Substitutions in a minibinder against PqqD

The target is the pyrroloquinoline quinone biosynthesis peptide chaperone PqqD from Lysobacter.

Target sequence: MATLTPSSVLRLASGVRLCRDVVRGQWVLLAPERVIELDDIAYEVLARLDGQGDINSLVALLSRDFQADPSQISDDVMELLDVLHGKQLLCK

Starting binder sequence: SPVEEWERKVDEYYEEIVDENGEIDRDKVREMLEKVSIDFAKAFYLYGSFEKGLLDEEVAEELYEMIEEYEEENR

In silico complex, binder last:
Amino acid sequence: MATLTPSSVLRLASGVRLCRDVVRGQWVLLAPERVIELDDIAYEVLARLDGQGDINSLVALLSRDFQADPSQISDDVMELLDVLHGKQLLCK
Amino acid sequence: SPVEEWERKVDEYYEEIVDENGEIDRDKVREMLEKVSIDFAKAFYLYGSFEKGLLDEEVAEELYEMIEEYEEENR
Repeated sequence: MATLTPSSVLRLASGVRLCRDVVRGQWVLLAPERVIELDDIAYEVLARLDGQGDINSLVALLSRDFQADPSQISDDVMELLDVLHGKQLLCK
Repeated sequence: SPVEEWERKVDEYYEEIVDENGEIDRDKVREMLEKVSIDFAKAFYLYGSFEKGLLDEEVAEELYEMIEEYEEENR
């Protein structure tokens, strides 16, 4: 059973993309036959997924960009990514 | 691939629904909504409106409203 660790490297799964719904004024993940609405934090996390850096480096980027304590961000980021990975919207 | 198949199906519906003036055929939209899931319809709206840029914003809003009305009627 595959689980995420801080050293996991993630990217959006095939056919999944970030999309701006200009009419509704919101970010979404657009996938075949699925739409997931994103809050601002989720968008900022997903916008930094490049398939190269691990989750530790992602947390460091977010901590720097938002001037937040990495320990306060880390749990929220892991929870978000775990949910999306479980929905098959992310892949290793 | 499943992604390419989904995209082709979406493109076929847009060819049927959107006229040469960029307006939507409301009867054709209703016919589509009877054949597809609401999740498909919402993804269809986003794909055509913002990924492909097929609809002006006002037409995209009209399509979204039709989908929402359909969902409410079939709750």

Every structure and every change in binding described here is a computed prediction rather than a measurement.

Step 1. In the binder's helix 4, Tyr64 rests against target Arg24. What does p.Tyr64Trp do? Result: Predicted binding is essentially unchanged, and the starting design remains the baseline. Tryptophan also lies against Arg24, so either aromatic side chain seems to serve.

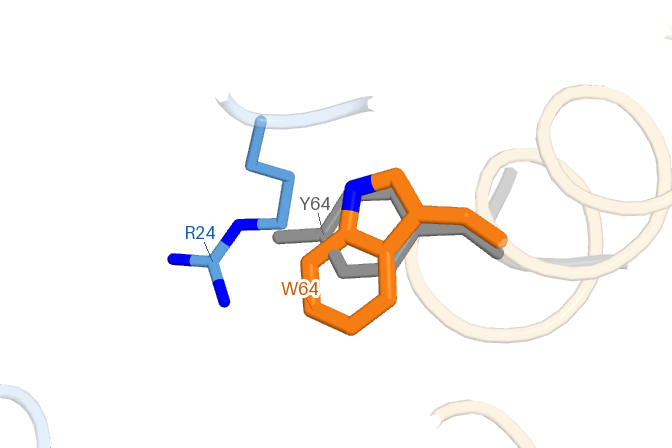
Close-up of p.Tyr64Trp, with the old side chain gray, the new one orange and target Arg24 blue. The close-ups each come from a single predicted structure, whose polar contacts are dashed; a bond that most other predictions lack is treated as absent in the text.

Step 2. Binder Phe40 and Ala43, in helix 3, both contact target Glu33. How does p.Phe40Pro + p.Ala43Glu fare? Result: It is a large predicted loss, and the pair is dropped. The binder can no longer be placed reliably. Proline may distort the helix and glutamate may repel Glu33, but their effects are not separated.

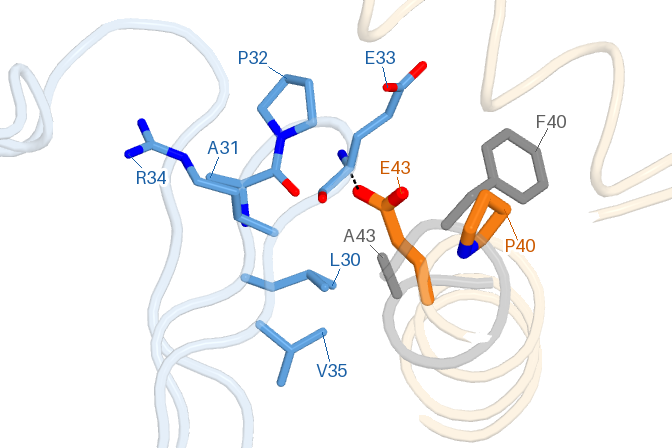
The p.Phe40Pro + p.Ala43Glu sites beside target Leu30 through Val35.

Step 3. Binder Phe40 meets target Glu33, while Phe50, further along helix 3, covers target Cys19, Asp21, Val22 and Val23. What follows from p.Phe40Tyr + p.Phe50Leu? Result: The variant underperforms in silico, so the baseline stands. No dependable bound arrangement emerges. Leucine may cover the broad patch less well than a ring, though the added hydroxyl at position 40 could also be responsible.

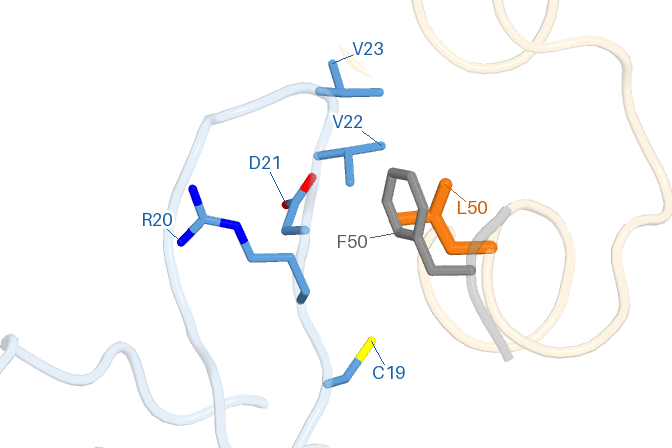
View of p.Phe50Leu with target Cys19 through Val23.

Step 4. Tyr47, in binder helix 3, only grazes target Arg17 and Leu30. What is the effect of p.Tyr47Glu? Result: Predicted binding is stronger, and this becomes the baseline. Glu47 forms a salt bridge with Arg17 and rests on Leu30, so the gain plausibly comes from replacing a marginal contact with a charge pair. Nearby, binder Glu51 shifts its packing from target Arg17 to Leu30, and binder Leu46 reaches target Cys19.

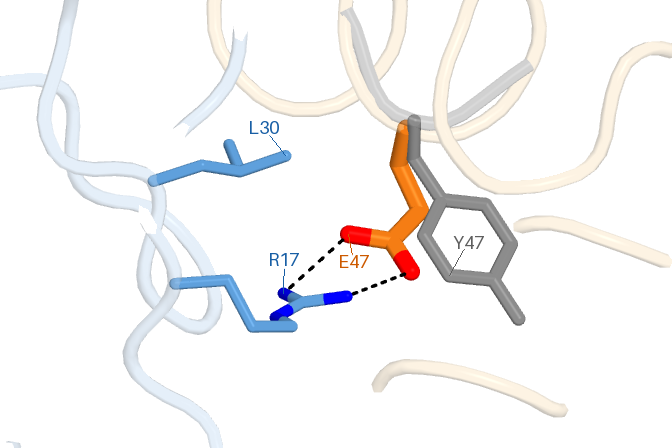
The p.Tyr47Glu site with target Arg17 and Leu30.

Step 5. Binder Glu47 now pairs with target Arg17, whereas binder Pro2 (helix 1) and Gly48 (helix 3) make no lasting target contact. What about p.Pro2Ser + p.Glu47Tyr + p.Gly48Val? Result: The calculation finds little difference, and none is kept. Tyr47 contacts target Leu30 but has no salt bridge, and Ser2 and Val48 do not engage the target. They may offset the reversal at position 47, but the contacts do not show how.

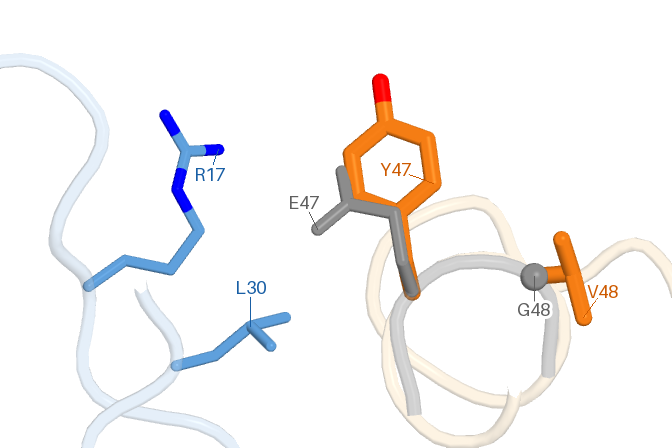
Close-up of p.Glu47Tyr + p.Gly48Val with target Arg17 and Leu30.

Step 6. Glu61, in binder helix 4, lies against target Val23. How does p.Glu61Trp compare? Result: It is expected to hurt and is discarded. Tryptophan touches the same valine and finds no further partner, suggesting that a bulky ring suits this loop contact poorly.

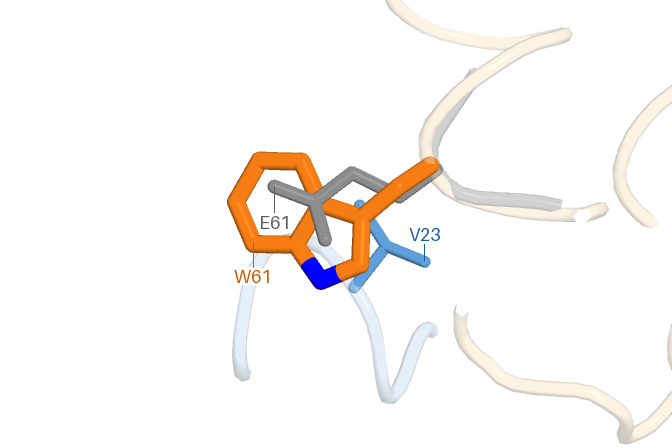
The p.Glu61Trp site next to target Val23.

Step 7. Binder Pro2 has no stable partner, and binder Glu61 sits on target Val23. What happens with p.Pro2Arg + p.Glu61Lys? Result: The pair is favored by the calculation and joins the baseline. Arg2 brushes target Pro32, and Lys61 keeps the Val23 contact. Making the acidic binder less negative may help near target Asp21 and Glu33, though neither substitution can be credited alone.

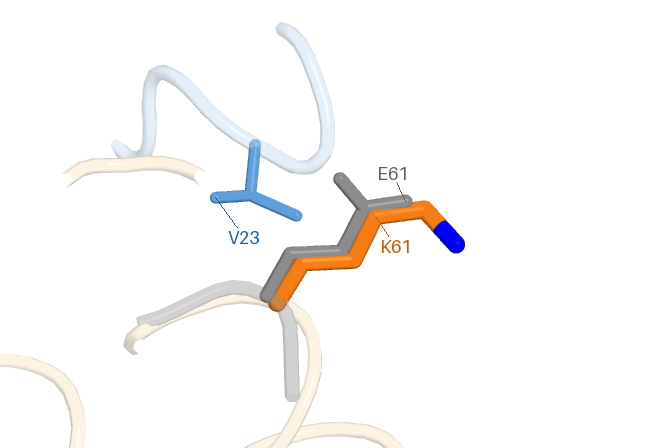
View of p.Glu61Lys with target Val23.

Step 8. In binder helix 3, Lys42 skims target Val35, Tyr45 hydrogen-bonds to target Asp21, and Glu47 pairs with target Arg17. What does p.Lys42Val + p.Tyr45Leu + p.Glu47Arg do? Result: Predicted binding is much weaker, and the baseline is retained. The model yields no trustworthy placement. Leucine cannot make the hydrogen bond, and Arg47 would face another arginine, so both are plausible causes.

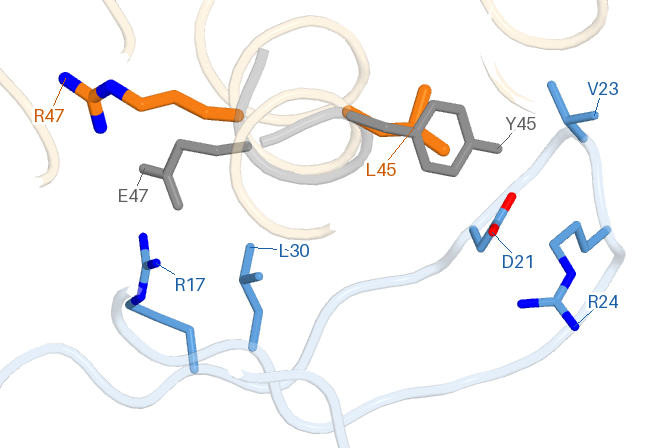
The variant's p.Tyr45Leu + p.Glu47Arg sites laid onto the earlier design's pose, with target Arg17, Asp21, Val23, Arg24 and Leu30.

Step 9. Binder Tyr14 and Glu16 (helix 1) and Gly48 (helix 3) all lack persistent target contacts. How does p.Tyr14Arg + p.Glu16Lys + p.Gly48Val fare? Result: It is a predicted gain, and all three are carried forward. None of the new side chains engages the target, although binder Glu57 now meets target Val22. The effect is presumably indirect, perhaps through overall charge or helix packing, and cannot be assigned to one substitution.

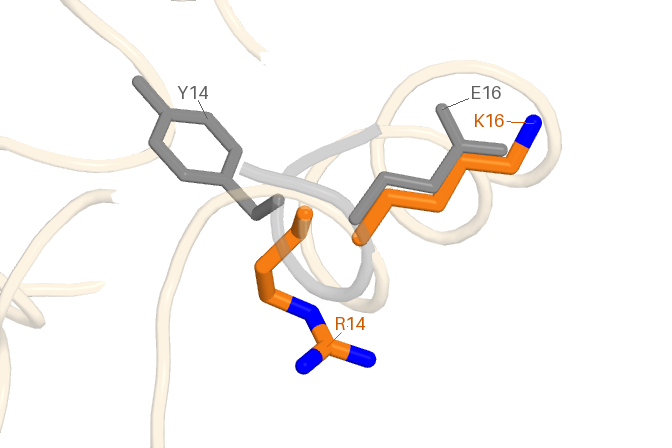
Close-up of p.Tyr14Arg + p.Glu16Lys, with no target residue near enough to draw.

Step 10. In binder helix 3, Asp39 grazes target Glu33 and Phe40 rests on it, while binder Lys61 contacts target Val23. What comes of p.Asp39Asn + p.Phe40Tyr + p.Lys61Tyr? Result: The set is disfavored by the calculation and left behind. Asn39 hydrogen-bonds to the backbone of target Val35 and both tyrosines keep their predecessors' partners, but binder Glu57 leaves target Val22. Either tyrosine could be the cost, in line with steps 3 and 6.

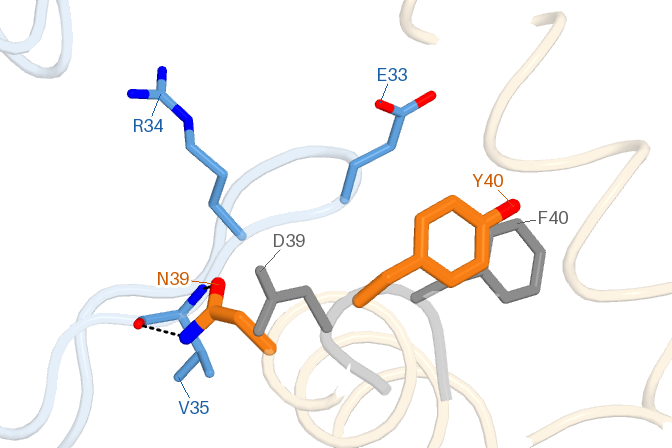
The p.Asp39Asn + p.Phe40Tyr sites with target Glu33, Arg34 and Val35.

Step 11. In binder helix 3, Leu46 nestles among target Cys19, Asp21, Val28, Leu30 and Val35. Binder Phe50 covers the adjoining patch, and binder Glu51 forms a salt bridge with target Arg17. What does p.Leu46Tyr + p.Phe50Arg + p.Glu51Met do? Result: It underperforms badly in silico and is dropped. Tyr46 keeps its neighbors and hydrogen-bonds to Asp21, which binder Tyr45 lets go. Arg50 only skims target Cys19 and Arg20, and Met51 touches Arg17 without a charge to pair. Losing the ring and the salt bridge probably outweighs the new contacts.

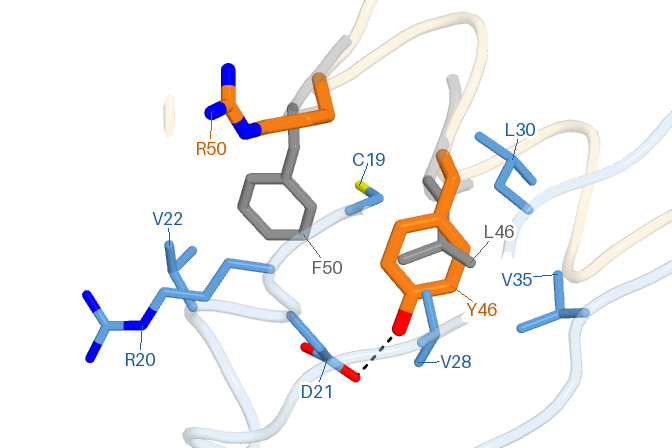
View of p.Leu46Tyr + p.Phe50Arg with target Cys19 through Val22, Val28, Leu30 and Val35.

Step 12. Binder Phe40 lies against target Glu33. What does p.Phe40Gln do on its own? Result: A large predicted loss follows, so phenylalanine stays. Glutamine still touches Glu33, and binder Arg2 even gains a salt bridge to that residue, while binder Glu57 loses target Val22. These contacts hardly explain the size of the loss. The ring may supply nonpolar packing or steady the binder's fold.

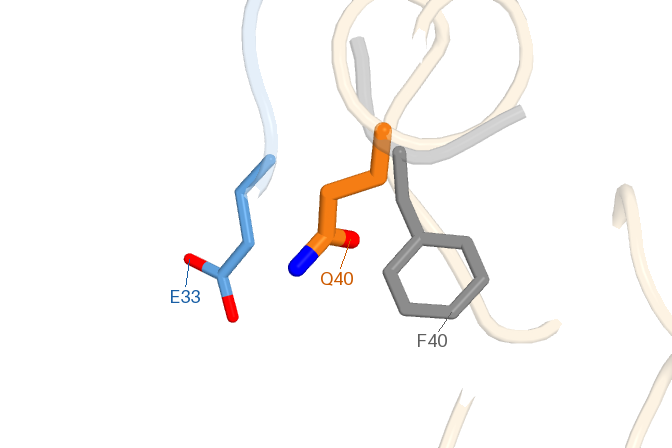
The p.Phe40Gln site beside target Glu33.

Step 13. Binder Asp39 makes only glancing contact with target Glu33. How does p.Asp39Met compare? Result: Predicted binding stays about level, and the baseline is unchanged. Methionine reaches target Arg34 and Val35, but extra packing here apparently adds little.

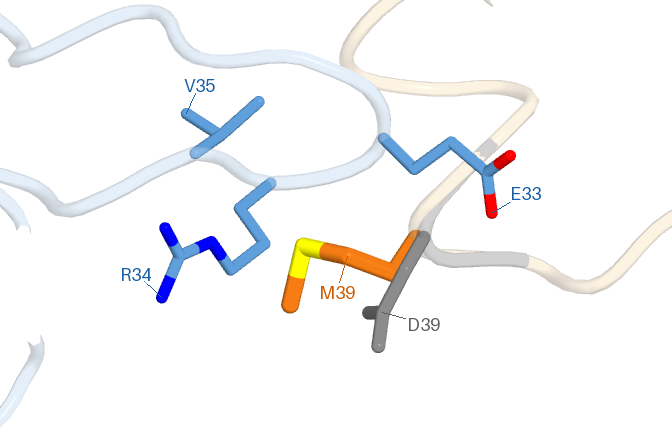
Close-up of p.Asp39Met with target Glu33, Arg34 and Val35.

Step 14. Binder Phe40 meets target Glu33, binder Phe50 covers the patch around target Val22, and binder Tyr64 now hydrogen-bonds to target Arg24. What follows from p.Phe40Gln + p.Phe50Met + p.Tyr64Glu? Result: The combination is expected to hurt greatly and is not kept. Gln40 and Met50 retain the old partners and Glu64 forms a salt bridge with Arg24, but binder Leu46 loses target Val28. Since p.Phe40Gln alone gives a large loss, the other two cannot be judged.

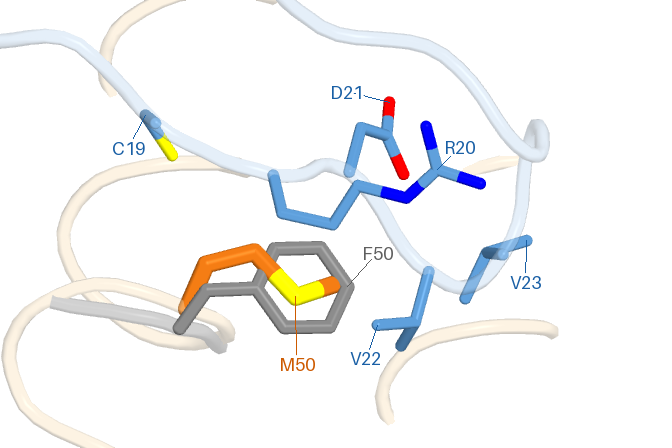
The p.Phe50Met site with target Cys19 through Val23.

Step 15. Binder Tyr45 hydrogen-bonds to target Asp21, and binder Leu46 sits on the target's strands. What happens with p.Tyr45Lys + p.Leu46Ile? Result: The calculation strongly disfavors the pair, and the baseline holds. Lys45 has no lasting target contact, and Ile46 misses target Cys19. Binder Tyr64 moves its hydrogen bond from target Arg24 to Asp21, which apparently does not compensate.

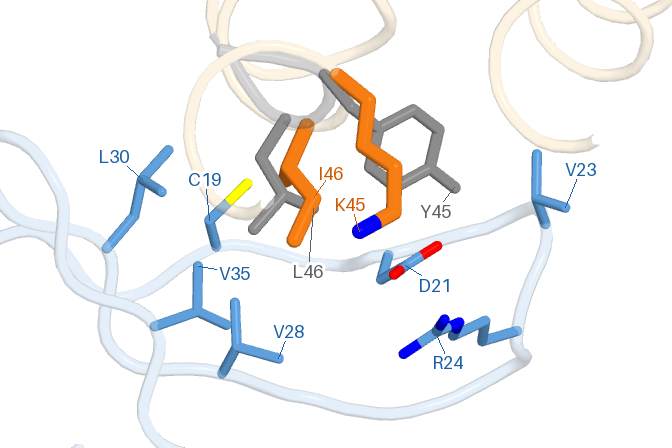
View of p.Tyr45Lys + p.Leu46Ile with target residues including Cys19, Asp21, Arg24, Val28, Leu30 and Val35.

Step 16. Binder Asp39 lightly brushes target Glu33. What is the effect of p.Asp39Ser? Result: It is roughly neutral in silico, and aspartate remains. Serine only grazes target Glu33 and Arg34. Together with step 13, this suggests a tolerant position.

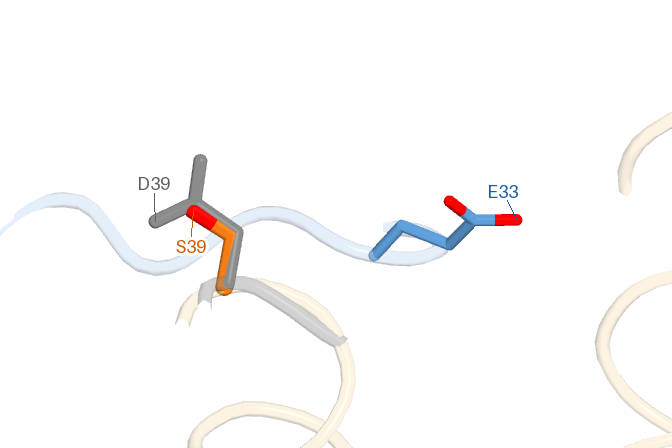
The p.Asp39Ser site near target Glu33.

Step 17. Binder Tyr45 both rests on and hydrogen-bonds to target Asp21. What does p.Tyr45Lys do alone? Result: Predicted binding is weaker, and tyrosine is retained. Lysine ends up near target Arg24 instead of pairing with Asp21, so repulsion may add to the cost of the lost bond. The loss is smaller than in step 15, suggesting that p.Leu46Ile does additional harm there.

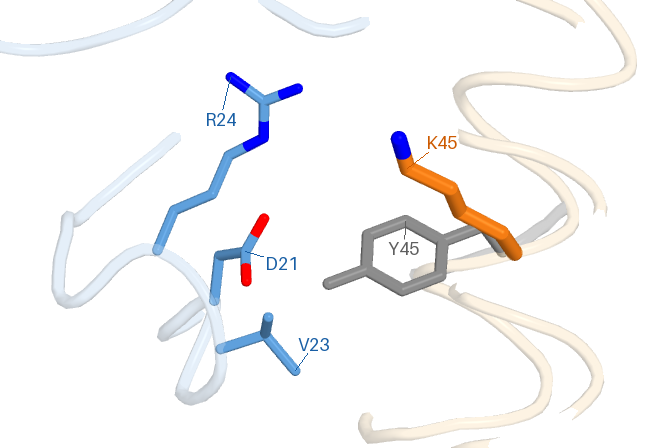
Close-up of p.Tyr45Lys with target Asp21, Val23 and Arg24.

The best design overall is the baseline from step 9, carrying p.Pro2Arg + p.Tyr14Arg + p.Glu16Lys + p.Tyr47Glu + p.Gly48Val + p.Glu61Lys. It far outperforms the starting design in silico, and its interface is predicted with confidence.

Final binder sequence: SRVEEWERKVDEYREKIVDENGEIDRDKVREMLEKVSIDFAKAFYLEVSFEKGLLDEEVAKELYEMIEEYEEENR

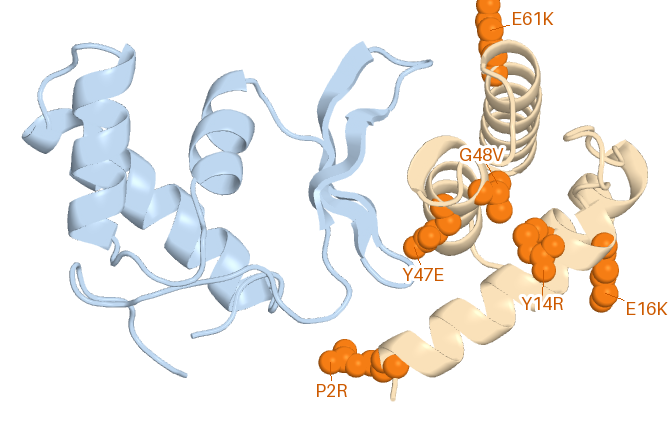
The whole final complex, with the target pale blue, the binder pale orange and side chains that differ from the start as orange spheres.

The predictions favor an interface carried by binder helix 3. They prefer leucine at 46 on the target's nonpolar strand patch, phenylalanine at 40 against target Glu33, and tyrosine at 45 to bond with target Asp21. Glutamates at 47 and 51 pair with target Arg17, and phenylalanine at 50 covers target Cys19 and Asp21 through Val23, although positions 50 and 51 are tested only in combinations. In helix 4, tyrosine or tryptophan at 64 suits target Arg24. Binder position 39 is tolerant, and basic residues at 2, 14, 16 and 61 appear in favored combinations.

The predictions argue against glutamine at binder position 40, lysine at 45 and tryptophan at 61. With less certainty, they also disfavor replacing binder Leu46 or Phe50, putting proline in helix 3, and facing target Arg17 or Glu33 with a like charge.